Student: The site on the RNA-binding protein KhpA is crowded with glutamate and aspartate, whose charges are costly to take out of water. How can a nanobody compensate?

The target sequence is: MGELVEIIAKALVDNPDEVEVNEIEGTQSVIIELKVAEEDMGKIIGKQGRIAKAIRTVVKAAAIKENKRVVVEIIQ

The starting nanobody is: QVQLVESGGGSVQAGGSLRLSCAASGYTSTIRNMGWFRQAPGKEREGVAALRTSTGETYYADSVKGRFTVSLDNAKNTVYLQMNSLKPEDTALYYCAALVIYGTVRLRESRWQYWGQGTQVTVSA

The two are predicted to dock like this:
Amino acid sequence: MGELVEIIAKALVDNPDEVEVNEIEGTQSVIIELKVAEEDMGKIIGKQGRIAKAIRTVVKAAAIKENKRVVVEIIQ
Amino acid sequence: QVQLVESGGGSVQAGGSLRLSCAASGYTSTIRNMGWFRQAPGKEREGVAALRTSTGETYYADSVKGRFTVSLDNAKNTVYLQMNSLKPEDTALYYCAALVIYGTVRLRESRWQYWGQGTQVTVSA
Repeated sequence: MGELVEIIAKALVDNPDEVEVNEIEGTQSVIIELKVAEEDMGKIIGKQGRIAKAIRTVVKAAAIKENKRVVVEIIQ
Repeated sequence: QVQLVESGGGSVQAGGSLRLSCAASGYTSTIRNMGWFRQAPGKEREGVAALRTSTGETYYADSVKGRFTVSLDNAKNTVYLQMNSLKPEDTALYYCAALVIYGTVRLRESRWQYWGQGTQVTVSA
């Protein structure tokens, strides 16, 4: 799931080399922390949070395949 | 959470070869990249080679391209550095390092999270 988020984020931002994804795995859950360059935050969030919501939807769908709950946090 | 132990250092004459090993233990499934760094006396530690564990993609400093090869044995959680055509300027303490964060692989010391103790390589003229 973390590699999926990395690929998506790199495709959306102007500074792909600043993309970092930390995957923190628990027994029933996964926390994915996405960090991007400050100037790329708007591209990851999108208007009214639409891009962030789409990312979370795709990652949530992938998490079903692994029987885990997932939370994606976009961090500064 | 991740421990790294290097081995294979030693002394060799210029033109010779050495193979370094780095055995990873602990939470090895979280390792996204493994790499080799070196520090010569009086100099800053510099990146030598790195490997992305998911793809096998490799990265080298210009000073070692064509002479050094980094490789991974997934079954043993061990990364290797094959060093050929060694030169006196390759003399250094060689460190293994690991990253548990996804991102672009860089040979910048400040991004690497776990480090081994180092193994000495000495190349005499």

Tutor: In principle, with opposite charges and hydrogen bonds. Every structure and binding outcome here comes from computation, not measurement. Numbering is sequential along each chain, not by an antibody scheme.

Initially, in the binder's CDR2 loop, Arg52 forms salt bridges with target Glu3 and Glu6, and Ser54 hydrogen-bonds to Glu3. In CDR3, Ile101, Tyr102, Gly103, Thr104, Arg106 and Arg111 meet the target's first helix and its stretch from Asp17 to Val21.

Student: Is E109Q predicted to improve on the starting design?

Tutor: No, it is roughly equal. Neither glutamate nor glutamine at this CDR3 position keeps a target contact, which may be why removing the charge matters little. The starting design stays.

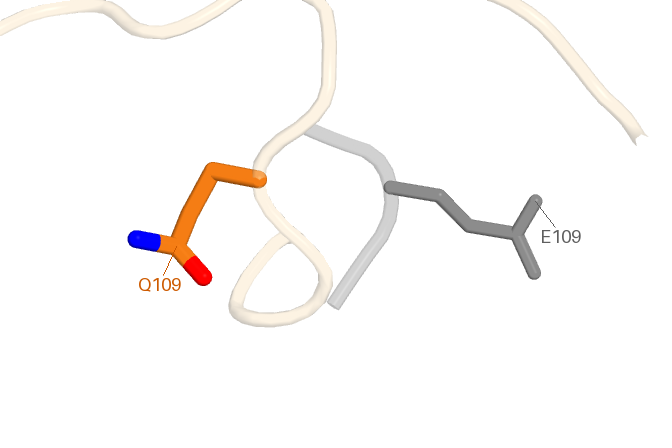
E109Q, with the old binder laid onto the new pose; close-ups show old side chains gray, new ones orange and target residues blue, though none is near enough here. Dashes in these pictures mark polar contacts in a single prediction; the text counts only contacts that most of the models share.

Student: Is L99A better, worse or the same for binding?

Tutor: Better, in the prediction, and it is carried forward. Neither side chain at this CDR3 position steadily touches the target, but binder Arg106 gains a salt bridge with target Asp17. The smaller alanine may let the loop settle differently.

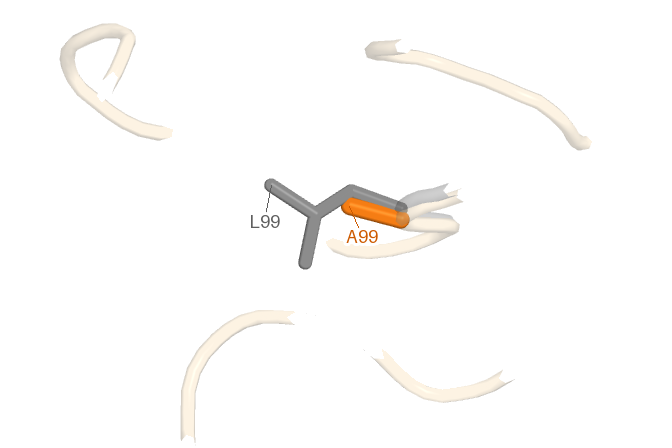
L99A, with no target residue close enough to draw.

Student: How does Y102S alter recognition of the target?

Tutor: Predicted recognition worsens greatly. Binder Tyr102 rests against target Gly2, Glu3, Glu6 and Val21, with a backbone-to-backbone hydrogen bond to Val21. The serine variant has no reliable pose, plausibly because so small a side chain cannot replace the ring's packing.

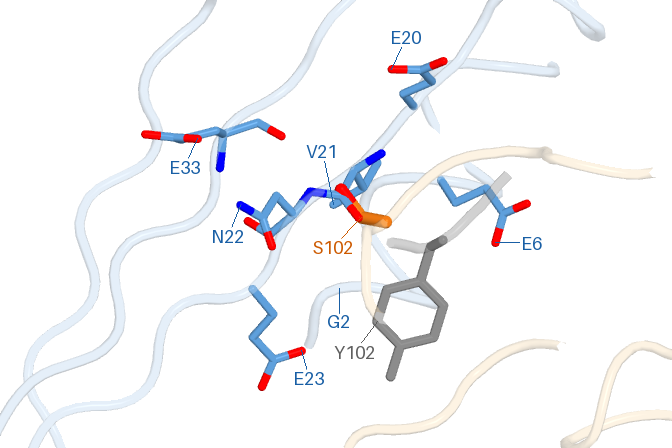
Y102S laid onto the earlier pose, near target Gly2, Glu6 and Val21.

Student: Is S54I with V100I worse than the best design so far?

Tutor: Yes, it is predicted to be far worse, with no dependable placement. Isoleucine cannot make the hydroxyl's hydrogen bond from binder Ser54 to target Glu3, and it adds bulk where binder Val100 grazes target Asn22. Either substitution could be responsible.

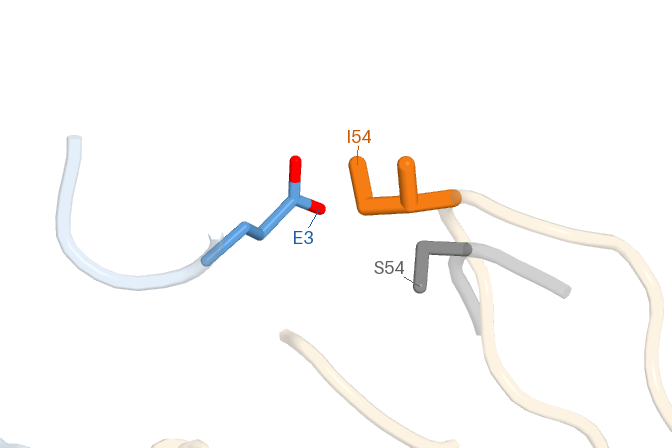
S54I beside target Glu3.

Student: Is R52K expected to be an improvement?

Tutor: No, a step backward. Binder Arg52 bridges target Glu3 and Glu6, despite the like charge of target Lys10 nearby, whereas lysine holds only Glu6. Arginine's broad guanidinium group seems better suited to spanning two carboxylates.

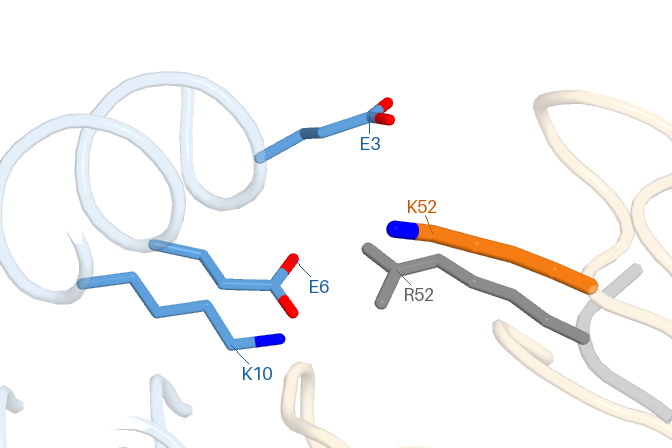
R52K with target Glu3, Glu6 and Lys10.

Student: Does G103P come out better, worse or the same?

Tutor: Far worse in predicted binding. Binder Gly103 lightly brushes target Glu6, Lys10 and Val19, and the proline variant cannot be placed with confidence. Proline adds bulk and restricts the backbone, which this part of CDR3 may not tolerate.

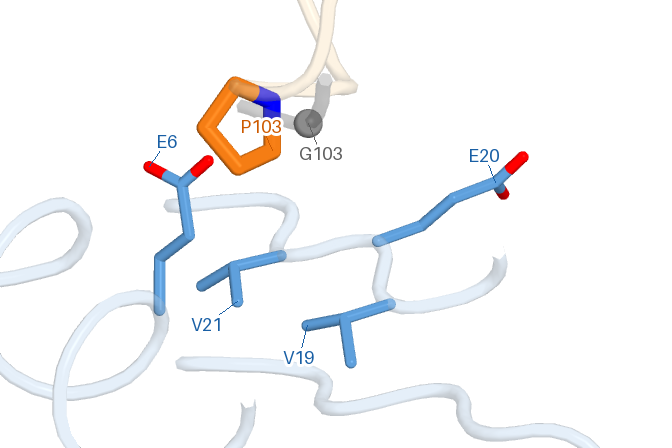
G103P laid onto the earlier pose, near target Glu6, Val19, Glu20 and Val21.

Student: What do Y102L and R108N together do to recognition?

Tutor: Modelled recognition worsens. Binder Leu102 keeps the backbone bond and most of the packing but loses target Glu6, while binder Asn108 gives up arginine's salt bridge to target Glu18. Binder Arg52 and Ser54 also lose their bonds to target Glu3, and binder Arg106 its bridge to target Asp17. A new bridge from binder Arg32 to target Glu23 apparently cannot compensate.

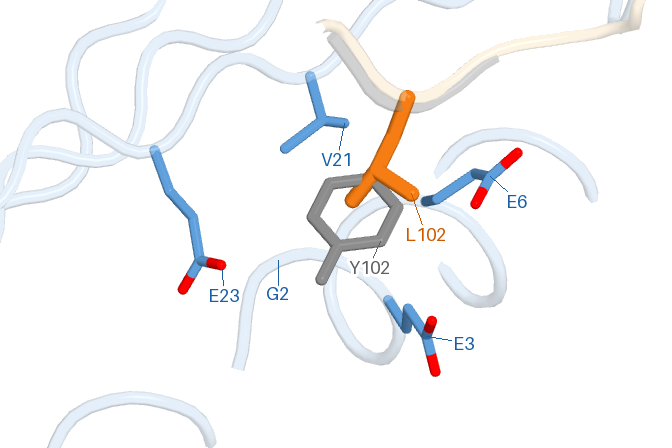
Y102L with target Gly2, Glu3, Glu6 and Val21.

Student: Is Y102W with T104F worse at binding?

Tutor: Yes, far worse by prediction, and no trustworthy pose emerges. Binder Thr104 hydrogen-bonds to target Lys10 and Asp17, which a phenylalanine side chain cannot do. Tryptophan may also crowd the tyrosine's site, but the effects cannot be separated.

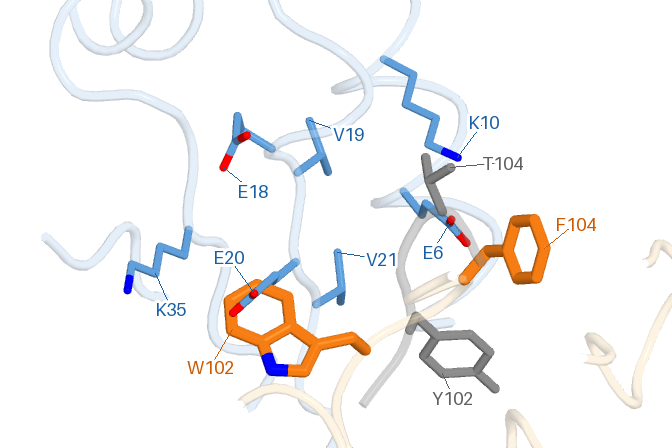
Y102W and T104F laid onto the earlier pose, near target Glu6, Lys10 and Val21.

Student: Is R52V with R111K predicted to improve on the best design so far?

Tutor: No, it is a step backward. Binder Val52 loses both salt bridges. Binder Lys111 keeps the packing and salt bridge with target Glu20, but lacks arginine's hydrogen bond to the backbone of target Asp17. Binder Ser54 also loses its bond to target Glu3, and binder Ile101 its packing against target Asn22.

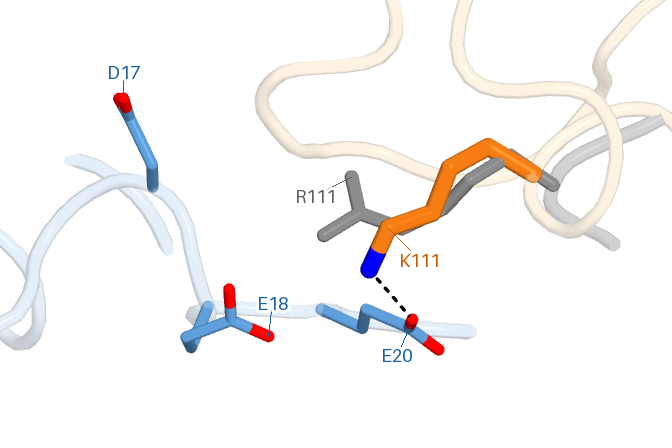
R111K with target Asp17, Glu18 and Glu20.

Student: Is V100N better, worse or the same?

Tutor: Far worse, as computed. Binder Val100 only skims target Asn22, asparagine makes no lasting contact, and the bond from binder Ser54 to target Glu3 disappears. These contacts hardly explain so large a drop; valine may help shape CDR3.

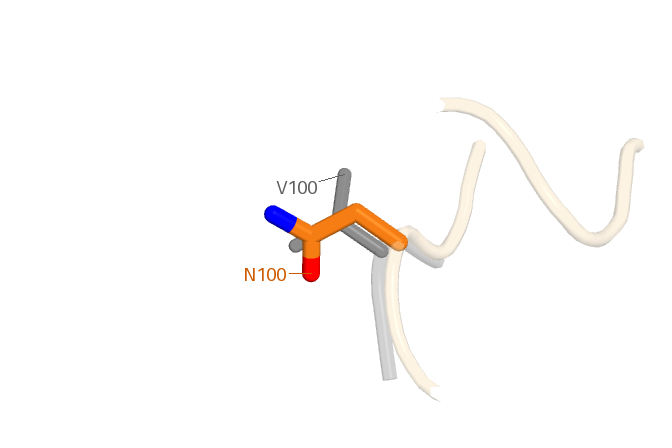
V100N, with no target residue close enough to draw.

Student: How does R52W change recognition?

Tutor: Predicted recognition falls sharply, leaving no credible pose. Tryptophan is bulky and neutral, so it cannot replace the salt bridges to target Glu3 and Glu6.

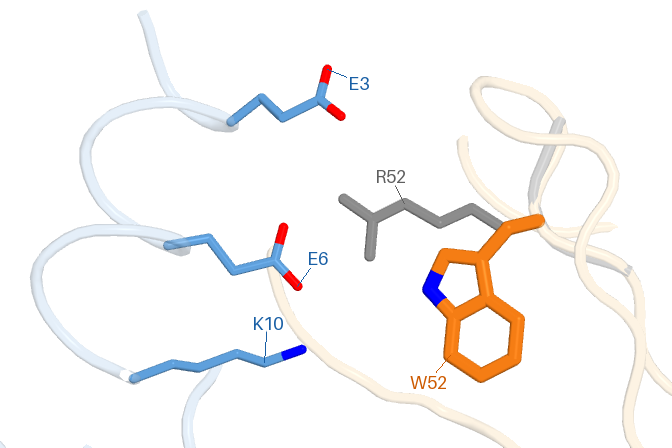
R52W laid onto the earlier pose, near target Glu3, Glu6 and Lys10.

Student: Is R52Y with Y102F worse than the best design so far?

Tutor: Yes, expected binding is far worse, and the placement is uncertain. The binder loses the charge facing target Glu3 and Glu6, along with the hydroxyl of its Tyr102. Since both go together, this trial does not show whether that hydroxyl matters.

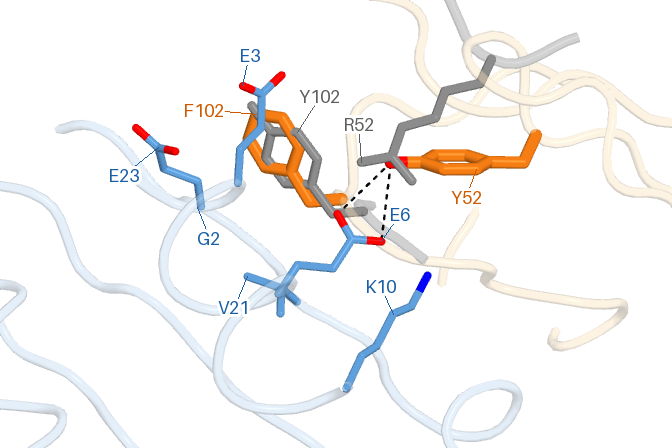
R52Y and Y102F with target Glu3, Glu6, Lys10 and Val21.

Student: Is Y102P a predicted improvement?

Tutor: No, a large step backward, without a reliable pose. Proline removes the aromatic ring and the backbone NH, so it probably disturbs both the packing against the target's helix and the backbone pairing with target Val21.

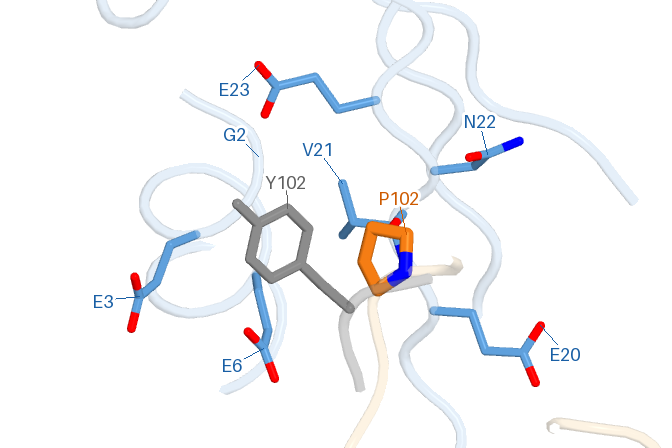
Y102P laid onto the earlier pose, near target Gly2, Glu3, Glu6 and Val21.

Student: Is R52M with Y102S better, worse or the same?

Tutor: Far worse in the prediction, with no convincing placement. Methionine has length but no charge for target Glu3 and Glu6. Y102S already does badly alone, so methionine's share is unknown.

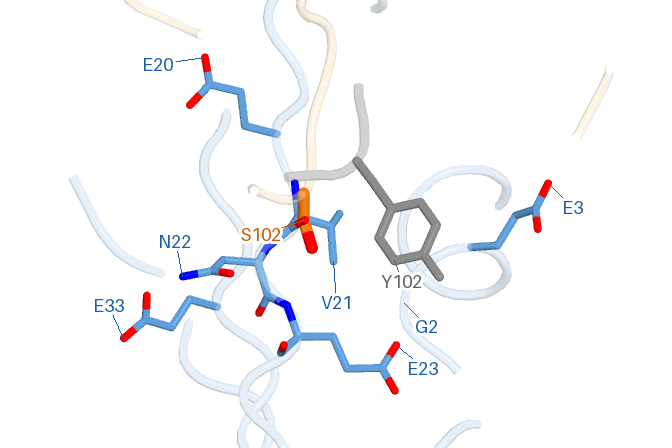
Y102S laid onto the earlier pose, near target Gly2, Glu3 and Val21.

Student: How does S110E affect recognition?

Tutor: Predicted recognition improves, and S110E joins L99A in the best design so far. Neither serine nor glutamate at this CDR3 position holds a target contact, so the contacts do not explain the gain. Even against an acidic site, added negative charge need not hurt everywhere.

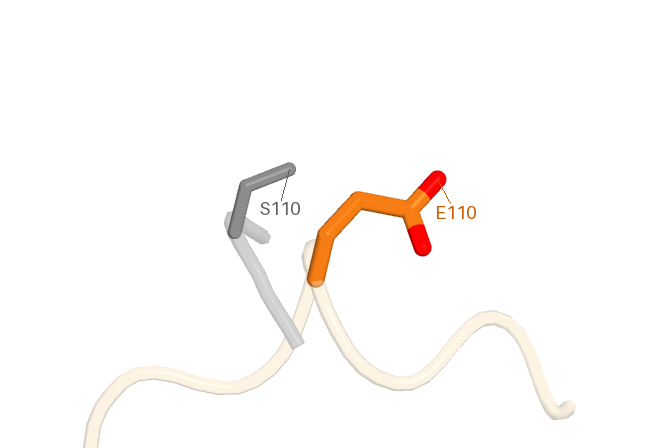
S110E, with no target residue close enough to draw.

Student: Is G103W with R111H worse than that design?

Tutor: Yes, it is computed to be far worse, with no dependable pose. In the best design so far, the backbone of binder Gly103 hydrogen-bonds to target Glu6, and binder Arg111 engages target Asp17 and Glu20. Tryptophan may not fit, and the shorter, mostly neutral histidine is an unlikely salt-bridge partner. Either could account for the loss.

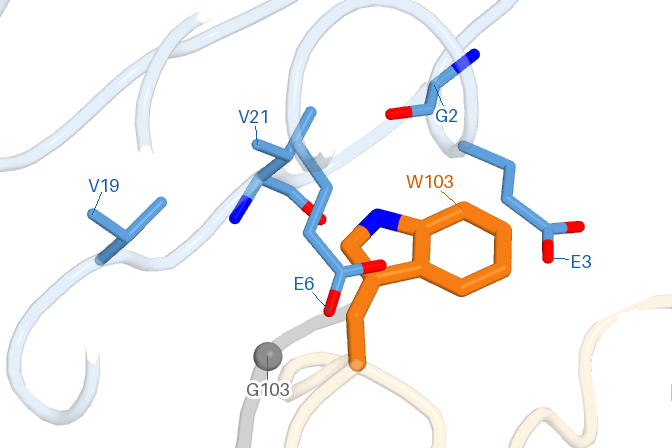
G103W laid onto the earlier pose, near target Glu3, Glu6, Val19 and Val21.

Student: Is E109Q with W112F expected to be an improvement?

Tutor: Yes, an improvement, and both are kept. Neither CDR3 position steadily contacts the target before or after, and binder Gly103 loses its bond to target Glu6, so the contacts offer no explanation. E109Q alone makes little difference in the starting design, but that background differs, so W112F cannot take sole credit.

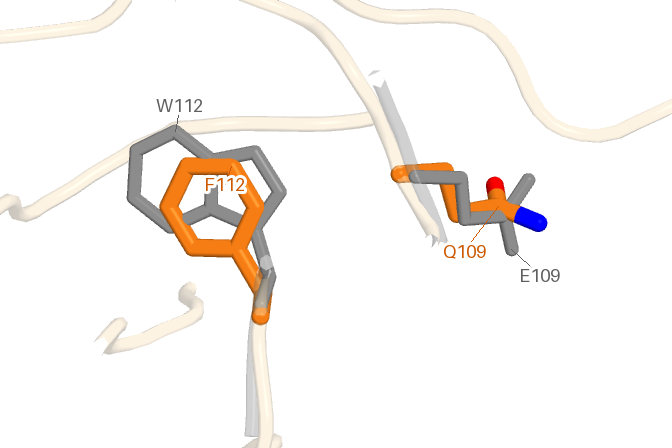
E109Q and W112F, with no target residue close enough to draw.

Student: Is R52H with S54H better, worse or the same?

Tutor: Far worse for predicted binding, and the variant has no trustworthy placement. Two mostly neutral rings probably cannot reproduce the binder's CDR2 salt bridges and hydrogen bond at target Glu3 and Glu6.

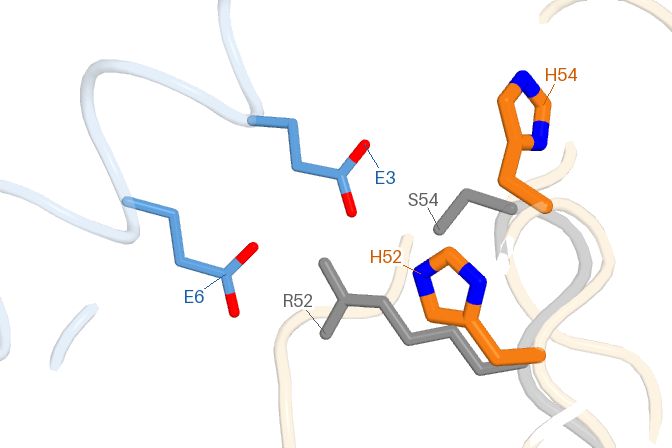
R52H and S54H laid onto the earlier pose, near target Glu3 and Glu6.

Student: Which design is best overall?

Tutor: The one carrying L99A, E109Q, S110E and W112F. It is predicted to bind far better than the start, with a confidently modelled interface, although none of these four positions steadily touches the target.

Its sequence is: QVQLVESGGGSVQAGGSLRLSCAASGYTSTIRNMGWFRQAPGKEREGVAALRTSTGETYYADSVKGRFTVSLDNAKNTVYLQMNSLKPEDTALYYCAAAVIYGTVRLRQERFQYWGQGTQVTVSA

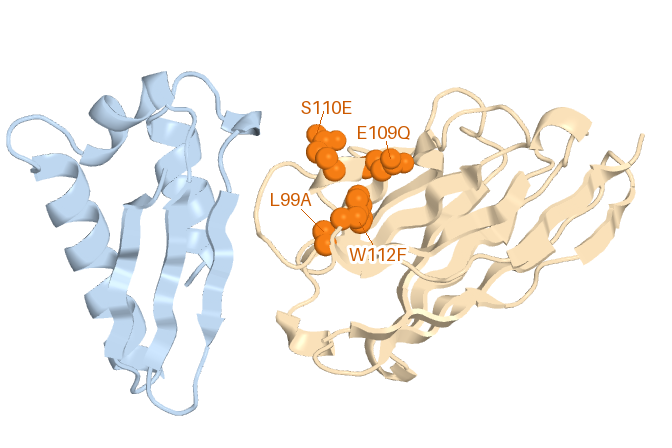
The whole final complex, with the target pale blue, the binder pale orange and side chains that differ from the start as orange spheres.

Student: What does this target want from a binder?

Tutor: The predictions favor arginines facing its carboxylates: binder Arg52 at target Glu3 and Glu6, binder Arg108 at target Glu18, and binder Arg111 at target Glu20. The last two arginines also hydrogen-bond to the backbone of target Asp17. Small hydroxyl side chains complete the polar network, with binder Ser54 at target Glu3 and binder Thr104 at target Lys10 and Asp17. Of these positions, only 52 is changed on its own, and there even lysine falls short.

For packing, the predictions favor binder Tyr102 lying against the target's first helix and pairing its backbone with target Val21, beside binder Ile101 on target Glu20 and Asn22. They also favor keeping binder Val100 and Gly103.

They argue against replacing the binder's Arg52, shrinking its Tyr102 to serine, or putting asparagine at 100 or proline at 102 or 103. The predicted gains come from keeping the contact residues and varying the CDR3 positions around them.